The target is the Longitudinals lacking protein-like protein from Chrysomelidae.

Target sequence: MEDSELFGLRWDNYQSNLAASLYSLYKDMELCDVTISADGKSLRAHKNVLSVCSPYFKELFMANPGKDTTIILHGVDYNTLCSILEFIYQGEVTICQEEYEQFIRVAETLKLQGPTNNSSSLSSVNWIYNIGFTFIKM

Starting nanobody, numbered sequentially along the chain: QVQLVESGGGLVRPGGSLRLSCAASGSISDFQYMGWYRQAPGKQRELVARIRILGGTYYADSVKGRFTISRDNAKNAVYLQMNSLKPEDTAVYYCNAFEGFSDGTQYWGQGTQVTVSS

The predicted pose of the binder on its target:
Amino acid sequence: MEDSELFGLRWDNYQSNLAASLYSLYKDMELCDVTISADGKSLRAHKNVLSVCSPYFKELFMANPGKDTTIILHGVDYNTLCSILEFIYQGEVTICQEEYEQFIRVAETLKLQGPTNNSSSLSSVNWIYNIGFTFIKM
Amino acid sequence: QVQLVESGGGLVRPGGSLRLSCAASGSISDFQYMGWYRQAPGKQRELVARIRILGGTYYADSVKGRFTISRDNAKNAVYLQMNSLKPEDTAVYYCNAFEGFSDGTQYWGQGTQVTVSS
């Protein structure tokens, strides 16, 4: 039995390039299959990206398959929705201290893996969250 | 390297209006956040308004209802419409941009003076 010669092929920076490409699709509203609405304003997103980051969305979309869905987030301002989606697509976000409480409340409601109700101090020059990722200091 | 250039500052009487512009040397569609900060003499720089790539806005309480931030990706520009100006709005206003995903790099303009006085 002759073995064929094996070739190993690698796509360099595959994970980071994939993440950046999904964010580009989001920014350009391309290939979107769900609408998220808050405070009377809407944006488009991708069910698969939302589902892998949020068990809440995963369960919702599995229960309602095969349709372009609109999700209405009651009691959430549009800026908070934007910051949540930026966090989902990039794994990081910059928010003002005044936005922190609503951001965390929405993140907990969506069961995002990452942000917690950590009582660590907050400041205008420090962004601290306890999700197992390095925070970004502004 | 991105450069931000502010314009539109000046002297105005209380109750007047000014429109600040910030032009970027690169595409602003690469910035997640752009905004305006201000610094009065002897005070810390404070956030005035911020706008996200898809239009989410934040305003400091002191300017809500009087100032409007907007973003024009085609013109690579961010604007601050300032209405009903008060003497306490006197400051140097700085344009700011945050690149986001790639490295968290911030860019700052040189600032434009806004003076509100009789």
């Amino acid at each position: 039995m002759e073995d064929s010669e094996l070739f190993g092929l690698r796509w360099d920076n595959y994970q980071s390039n994939l993440a950046a490409s999904l964010y580009s699709l989001y920014k350009d509203m391309e290939l979107c299959d769900v609408t998220i609405s808050a405070d009377g304003k809407s944006l488009r997103a991708h069910k698969n990206v939302l589902s892998v980051c949020s068990p809440y969305f995963k369960e919702l979309f599995m229960a309602n398959p095969g349709k372009d869905t609109t999700i209405i987030l009651h009691g959430v301002d549009y800026n908070t929705l934007c910051s949540i989606l930026e966090f989902i697509y990039q794994g990081e976000v910059t928010i003002c201290q005044e936005e922190y409480e609503q951001f965390i409340r929405v993140a907990e409601t969506l069961k995002l893996q990452g942000p917690t109700n950590n009582s660590s101090s907050l400041s205008s020059v420090n962004w601290i969250y306890n999700i197992g990722f390095t925070f970004i200091k502004m | 390297q991105v450069q931000l250039v502010e314009s539109g500052g000046g002297l105005v009487r209380p109750g007047g209006s000014l429109r600040l512009s910030c032009a970027a040397s690169g595409s602003i569609s690469d910035f997640q956040y752009m905004g305006w900060y201000r610094q009065a003499p002897g005070k810390q720089r404070e956030l005035v308004a911020r706008i996200r790539i898809l239009g989410g806005t934040y305003y400091a309480d002191s300017v809500k209802g009087r100032f409007t931030i907007s973003r024009d990706n085609a013109k690579n520009a961010v604007y601050l419409q300032m209405n009903s100006l008060k003497p306490e709005d006197t400051a140097v206003y700085y344009c700011n941009a945050f690149e986001g995903f790639s490295d968290g790099t911030q860019y700052w303009g040189q600032g434009t003076q806004v003076t509100v006085s009789s």

All structures and binding effects described here come from computation, and none has been measured.

The first mutant is R50Y+R52Y+F98L. In CDR2, the binder's R52 forms salt bridges with the target's E86 and E99, hydrogen-bonds to N79 and the T94 backbone, and lies against S83. R50 only grazes the target's T94, I95 and C96, and F98 in CDR3 grazes T94. Introduced into the binder, these swaps give a predicted affinity that is compromised. No reliable bound structure emerges, so there are no new contacts to read. Removing positive charge beside the target's glutamates is a plausible cause, though the swaps cannot be separated.

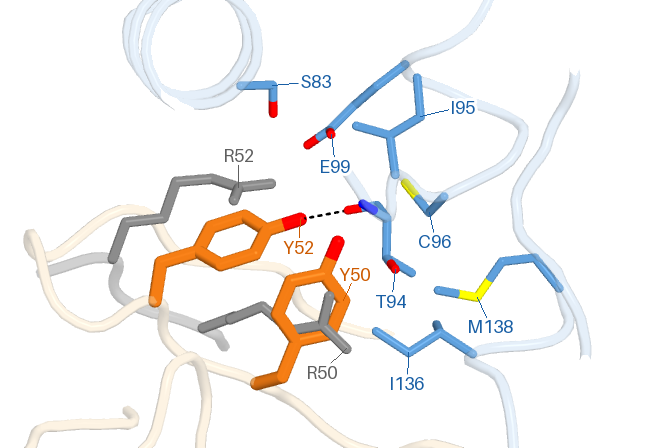
R52Y and R50Y near the target's S83, T94, C96 and E99, with old side chains gray, new ones orange and target residues blue. Dashes in these pictures mark polar contacts in a single prediction; only those that persist from model to model count as bonds in the text.

Next comes I53G+F98Y. The binder's I53, in CDR2, brushes the target's Y23, K27 and E86, while F98 has its light touch on T94. For this variant, we'd expect binding to be weaker than that of the parent sequence, still the starting nanobody. Its placement is uncertain. Glycine may loosen the loop next to R52, but either swap could be responsible.

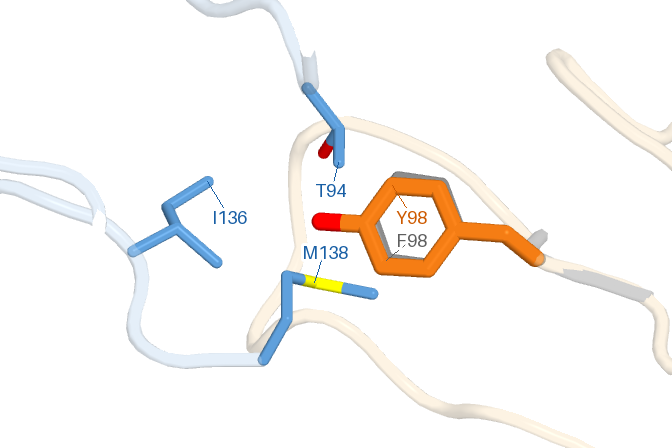
F98Y, laid onto the parent's pose, with the target's T94, I136 and M138.

In L54M+G55T+G100S, the binder's L54 rests on the target's Y26 and hydrogen-bonds through its backbone to Y78. G55 skims Y78, and G100 in CDR3 skims Q90 and E92. Predicted engagement of the target wanes, with no dependable binding mode. Glycines allow backbone angles that other residues resist, so replacing them may strain the loops.

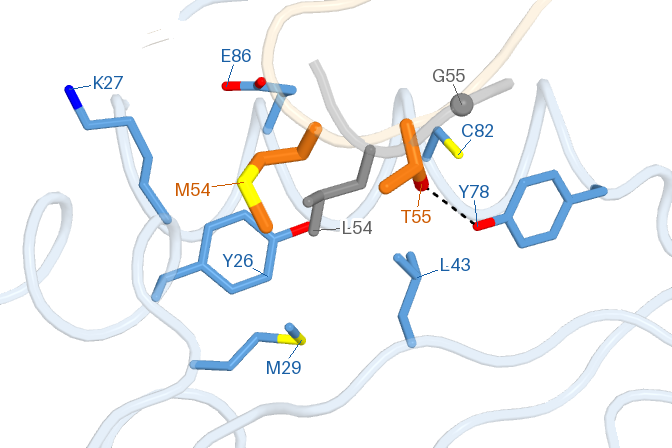
L54M and G55T near the target's Y26, K27, L43 and Y78.

T57I+Y58N+G100V changes the end of CDR2 along with the CDR3 glycine. The binder's Y58 lies across the target's C96, E98 and E99 and hydrogen-bonds to E98; T57 is marginally in reach of N79, and G100 of Q90 and E92. This variant is predicted to engage the target less strongly than the parent sequence does. Without a trustworthy complex, I can only suggest that the small, polar asparagine covers this patch poorly, or that valine distorts CDR3.

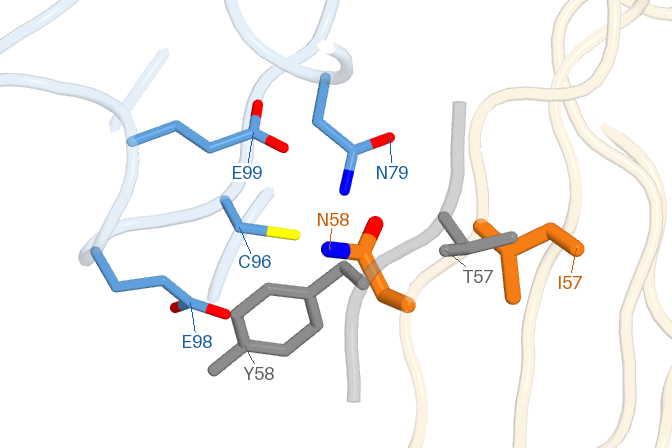
Y58N and T57I beside the target's N79, C96, E98 and E99.

Y33V+L54E+T57F brings in CDR1, where the binder's Y33 sits on the target's T94 and hydrogen-bonds to its backbone and to E86. L54 has its contacts with Y26 and Y78, and T57 its faint one with N79. Together, the swaps give a computed affinity that is reduced, and the nanobody finds no convincing position. Losing the ring at 33 or putting a charge against the target's Y26 could each be costly.

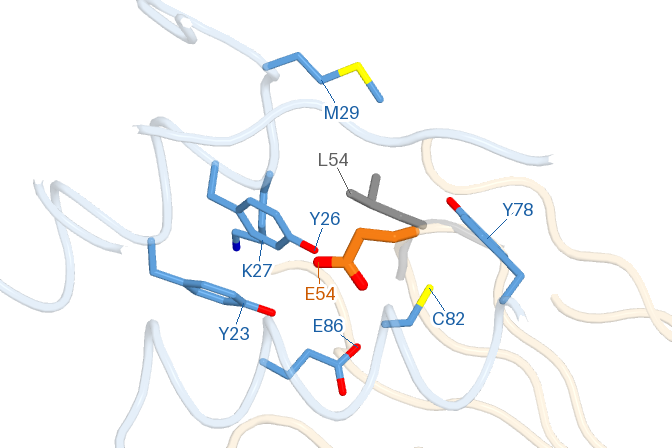
L54E, laid onto the parent's pose, among the target's Y23, Y26, K27 and Y78.

R52T alone replaces the binder arginine that ties together the target's N79, S83, E86, T94 and E99. We'd expect this mutant to bind more weakly than the parent sequence. The complex cannot be modelled with confidence, and here the effect belongs to one position. Threonine is short and neutral, so it presumably can neither span these partners nor pair with the glutamates.

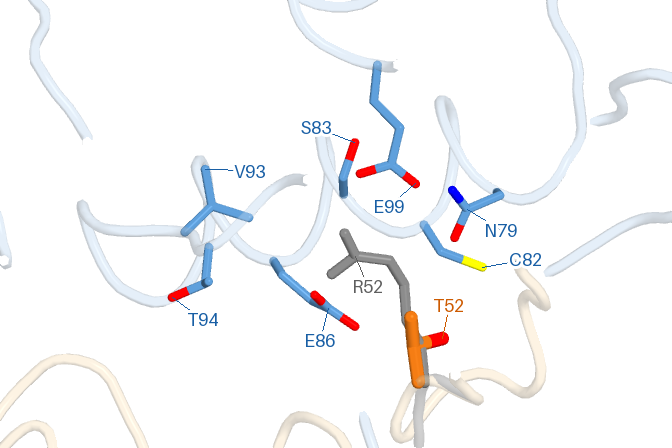
R52T, laid onto the parent's pose, facing the target's N79, S83, E86, T94 and E99.

G55L+F101Y alters two peripheral binder residues: G55 just reaches the target's Y78, and F101 in CDR3 just reaches Q90 and E92. Modelled engagement falls off, again without a settled arrangement. Both mutants that replace G55 fare worse, which hints that CDR2 needs the glycine, although neither isolates it.

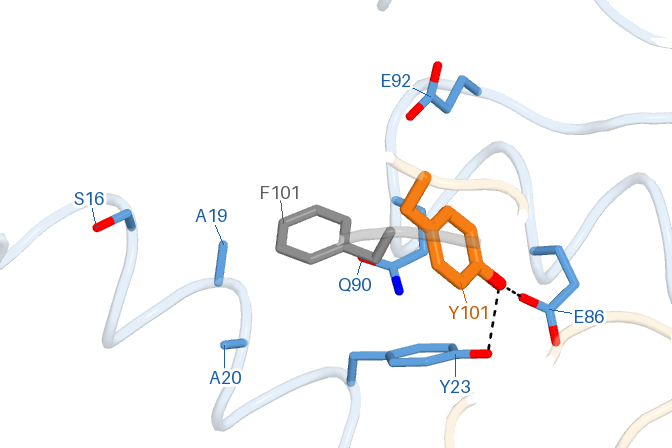
F101Y with the target's Y23, E86, Q90 and E92.

L54M by itself changes the binder leucine that leans on the target's Y26 and makes a backbone hydrogen bond to Y78. The variant is predicted to engage the target more strongly than the starting nanobody does, and becomes the parent sequence. Methionine keeps both interactions and adds contact with K27, probably because its longer, flexible chain can settle along the lysine's aliphatic stem. The gain comes even though the binder's Y58 loses its hydrogen bond to the target's E98 and its contact with E99. It also suggests that the earlier triple mutant suffered from G55T, G100S or both.

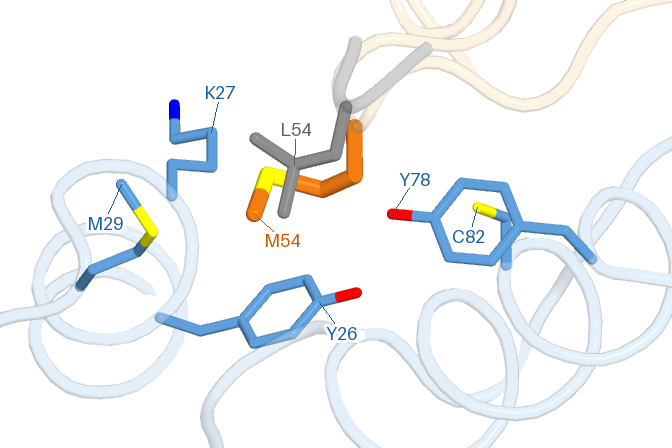
L54M with the target's Y26, K27, M29, Y78 and C82.

M54F+F98S replaces that methionine, set against the target's Y26 and K27, and the binder phenylalanine that grazes T94. Introduced into the new parent, the pair gives a predicted affinity that is severely compromised. No credible complex results. A rigid ring may not fit where methionine does, or serine may leave CDR3 poorly supported.

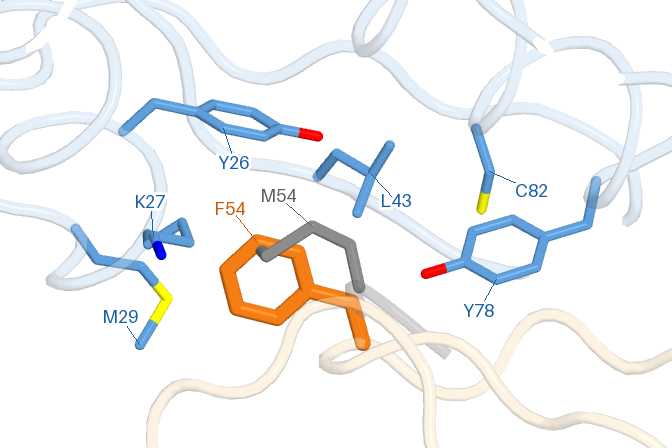
M54F near the target's Y26, K27, L43 and Y78.

R52Y is now made singly, at the binder residue that still bridges the target's E86 and E99 and bonds to N79 and T94. For this variant, we'd expect binding to be far weaker than the parent's. Its orientation is unresolved. Tyrosine offers bulk and a hydroxyl but no charge, so, taken with R52T, it suggests that size or hydrogen bonding alone cannot stand in for arginine.

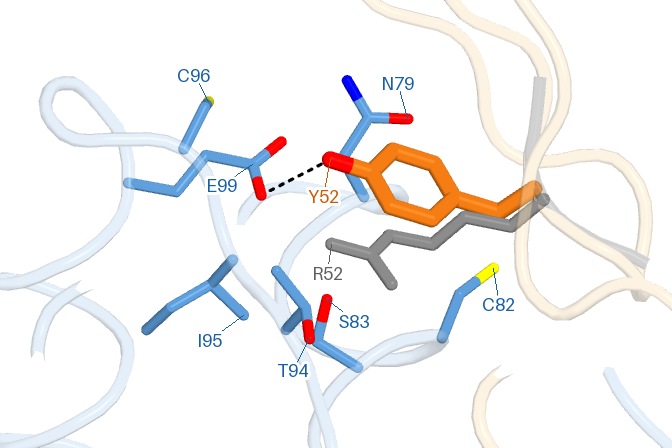
R52Y among the target's N79, S83, T94 and E99.

R52D+I53T changes the same arginine and its binder neighbour I53, which in this parent presses on the target's K27. Predicted engagement drops steeply, and no well-defined complex is found. Aspartate would bring negative charge towards the target's E86 and E99, a likely mismatch, though I53T may contribute.

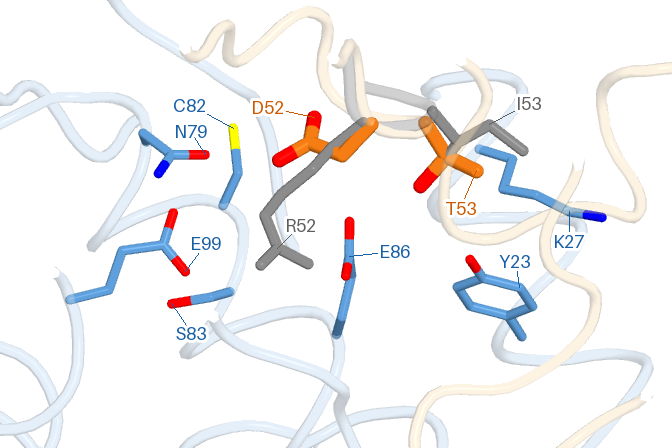
R52D and I53T, laid onto the parent's pose, with the target's K27, N79, E86 and E99.

F98Y+E99K+F101Y lies wholly within CDR3. The binder's F98 grazes the target's T94, its own E99 has no steady partner, and F101 now lies along the target's E92, V93 and T94. This variant is predicted to engage the target more strongly than the parent sequence does, and takes its place. Y98 both rests on T94 and hydrogen-bonds to it, Y101 keeps only the E92 contact, and the backbone of the binder's S29 gains a hydrogen bond to the target's K27. K99 finds no steady partner either, but may suit the acidic surface at a distance. The hydroxyl of Y98 is an appealing explanation, yet credit cannot be assigned, particularly as each tyrosine has appeared in a weaker combination.

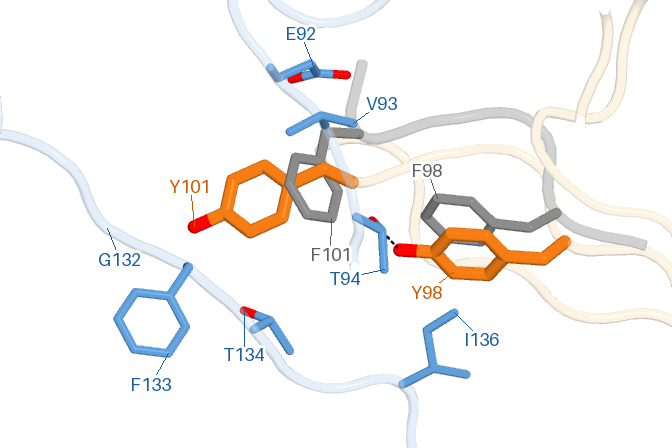
F101Y and F98Y alongside the target's E92, V93, T94 and T134.

Q106N shortens a binder CDR3 residue that hardly reaches the target's K137. The swap gives a computed affinity that is essentially conserved, and it is not kept. Asparagine makes an equally faint contact with M138, so this position probably contributes little with either amide.

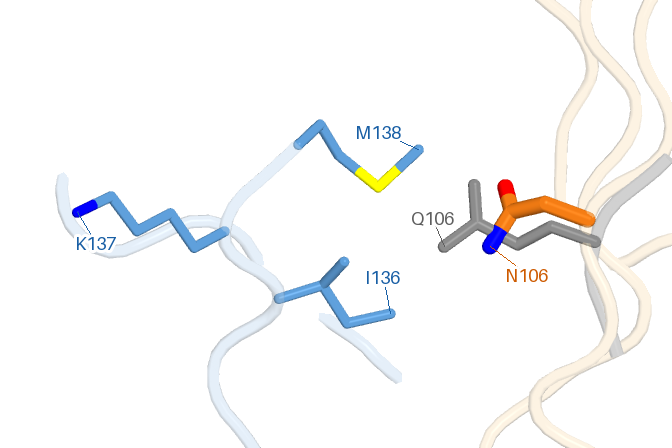
Q106N near the target's I136, K137 and M138.

Y33F+Y58L replaces two binder tyrosines. In the current parent, Y33 hydrogen-bonds to the target's T94 backbone and contacts T94 and I136, while Y58 only brushes E98. We'd expect this variant to bind far more strongly, and it becomes the parent sequence. F33 gives up the hydrogen bond and sits against T94 and M138, and L58 makes firmer contact with E98. Elsewhere, the backbone of the binder's Y101 gains a hydrogen bond to the target's E92, and R52 loses a contact with C82. Nonpolar side chains without hydroxyls may let the surfaces seat better, but neither swap is tested alone.

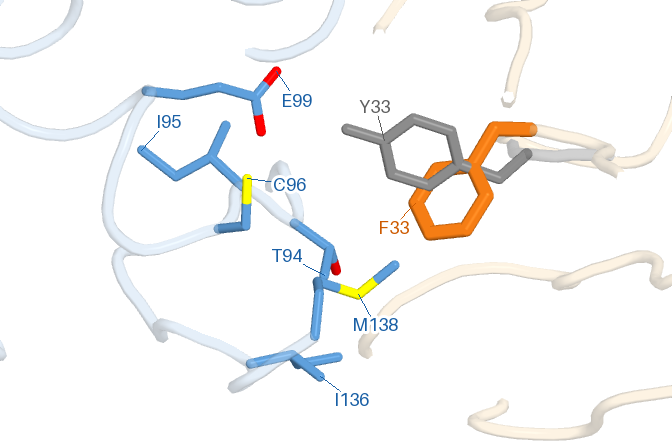
Y33F with the target's T94, I95, I136 and M138.

I53L changes the branching of a binder residue now wedged against the target's K27 and E86. Predicted engagement persists about unchanged, so isoleucine stays. Leucine keeps K27 but lets go of E86; the binder's M54 loses K27, while its Q106 picks up the target's M138. These small trades seem to cancel.

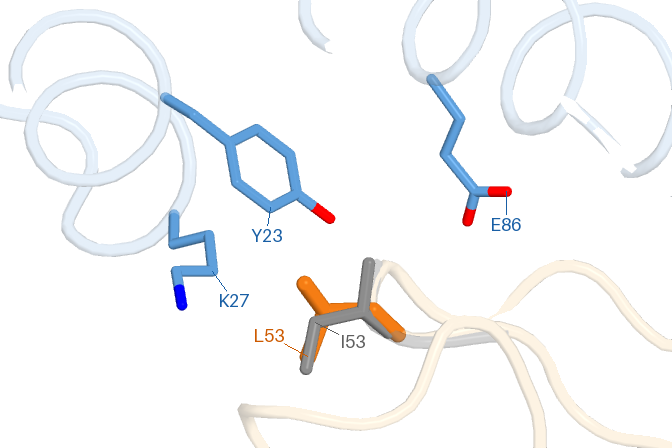
I53L beside the target's Y23, K27 and E86.

The best design overall is Y33F+L54M+Y58L+F98Y+E99K+F101Y, with a confidently modelled interface and predicted binding far stronger than at the start.

Final sequence: QVQLVESGGGLVRPGGSLRLSCAASGSISDFQFMGWYRQAPGKQRELVARIRIMGGTLYADSVKGRFTISRDNAKNAVYLQMNSLKPEDTAVYYCNAYKGYSDGTQYWGQGTQVTVSS

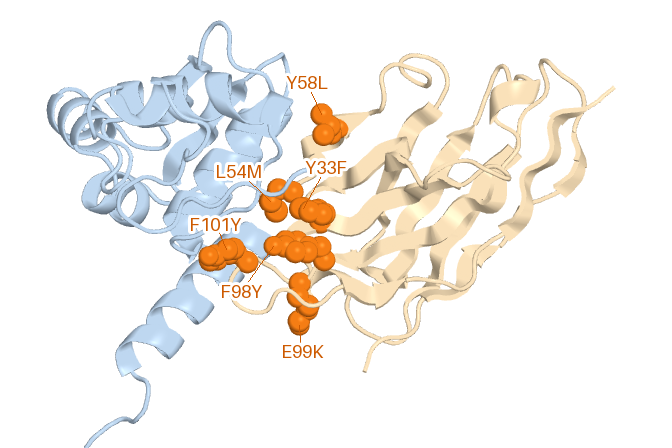
The whole final complex, with the target pale blue, the binder pale orange and side chains that differ from the start as orange spheres.

Above all, the predictions favor arginine at binder position 52, pairing with the target's E86 and E99 and hydrogen-bonding to N79 and the T94 backbone. In the final model, the binder's R50 also forms a salt bridge with that E99. Nonpolar side chains are favored around them: methionine at 54 against the target's Y26, K27 and L43, isoleucine or leucine at 53 against K27, and, as a pair, phenylalanine at 33 on T94 and M138 with leucine at 58 on E98.

The target's E92 to T94 loop appears to want hydrogen-bonding partners, supplied by the binder's Q32, Y98, Y101 and S102, with Y101 also bonding to the target's T134. The clearest thing to avoid is replacing R52 with a neutral or acidic residue. Replacing the binder's G55 or G100, shrinking 33, 53, 58 or 98 to small residues, and putting glutamate or phenylalanine at 54 also accompany weaker predicted binding, though only in combinations, so those warnings are less certain.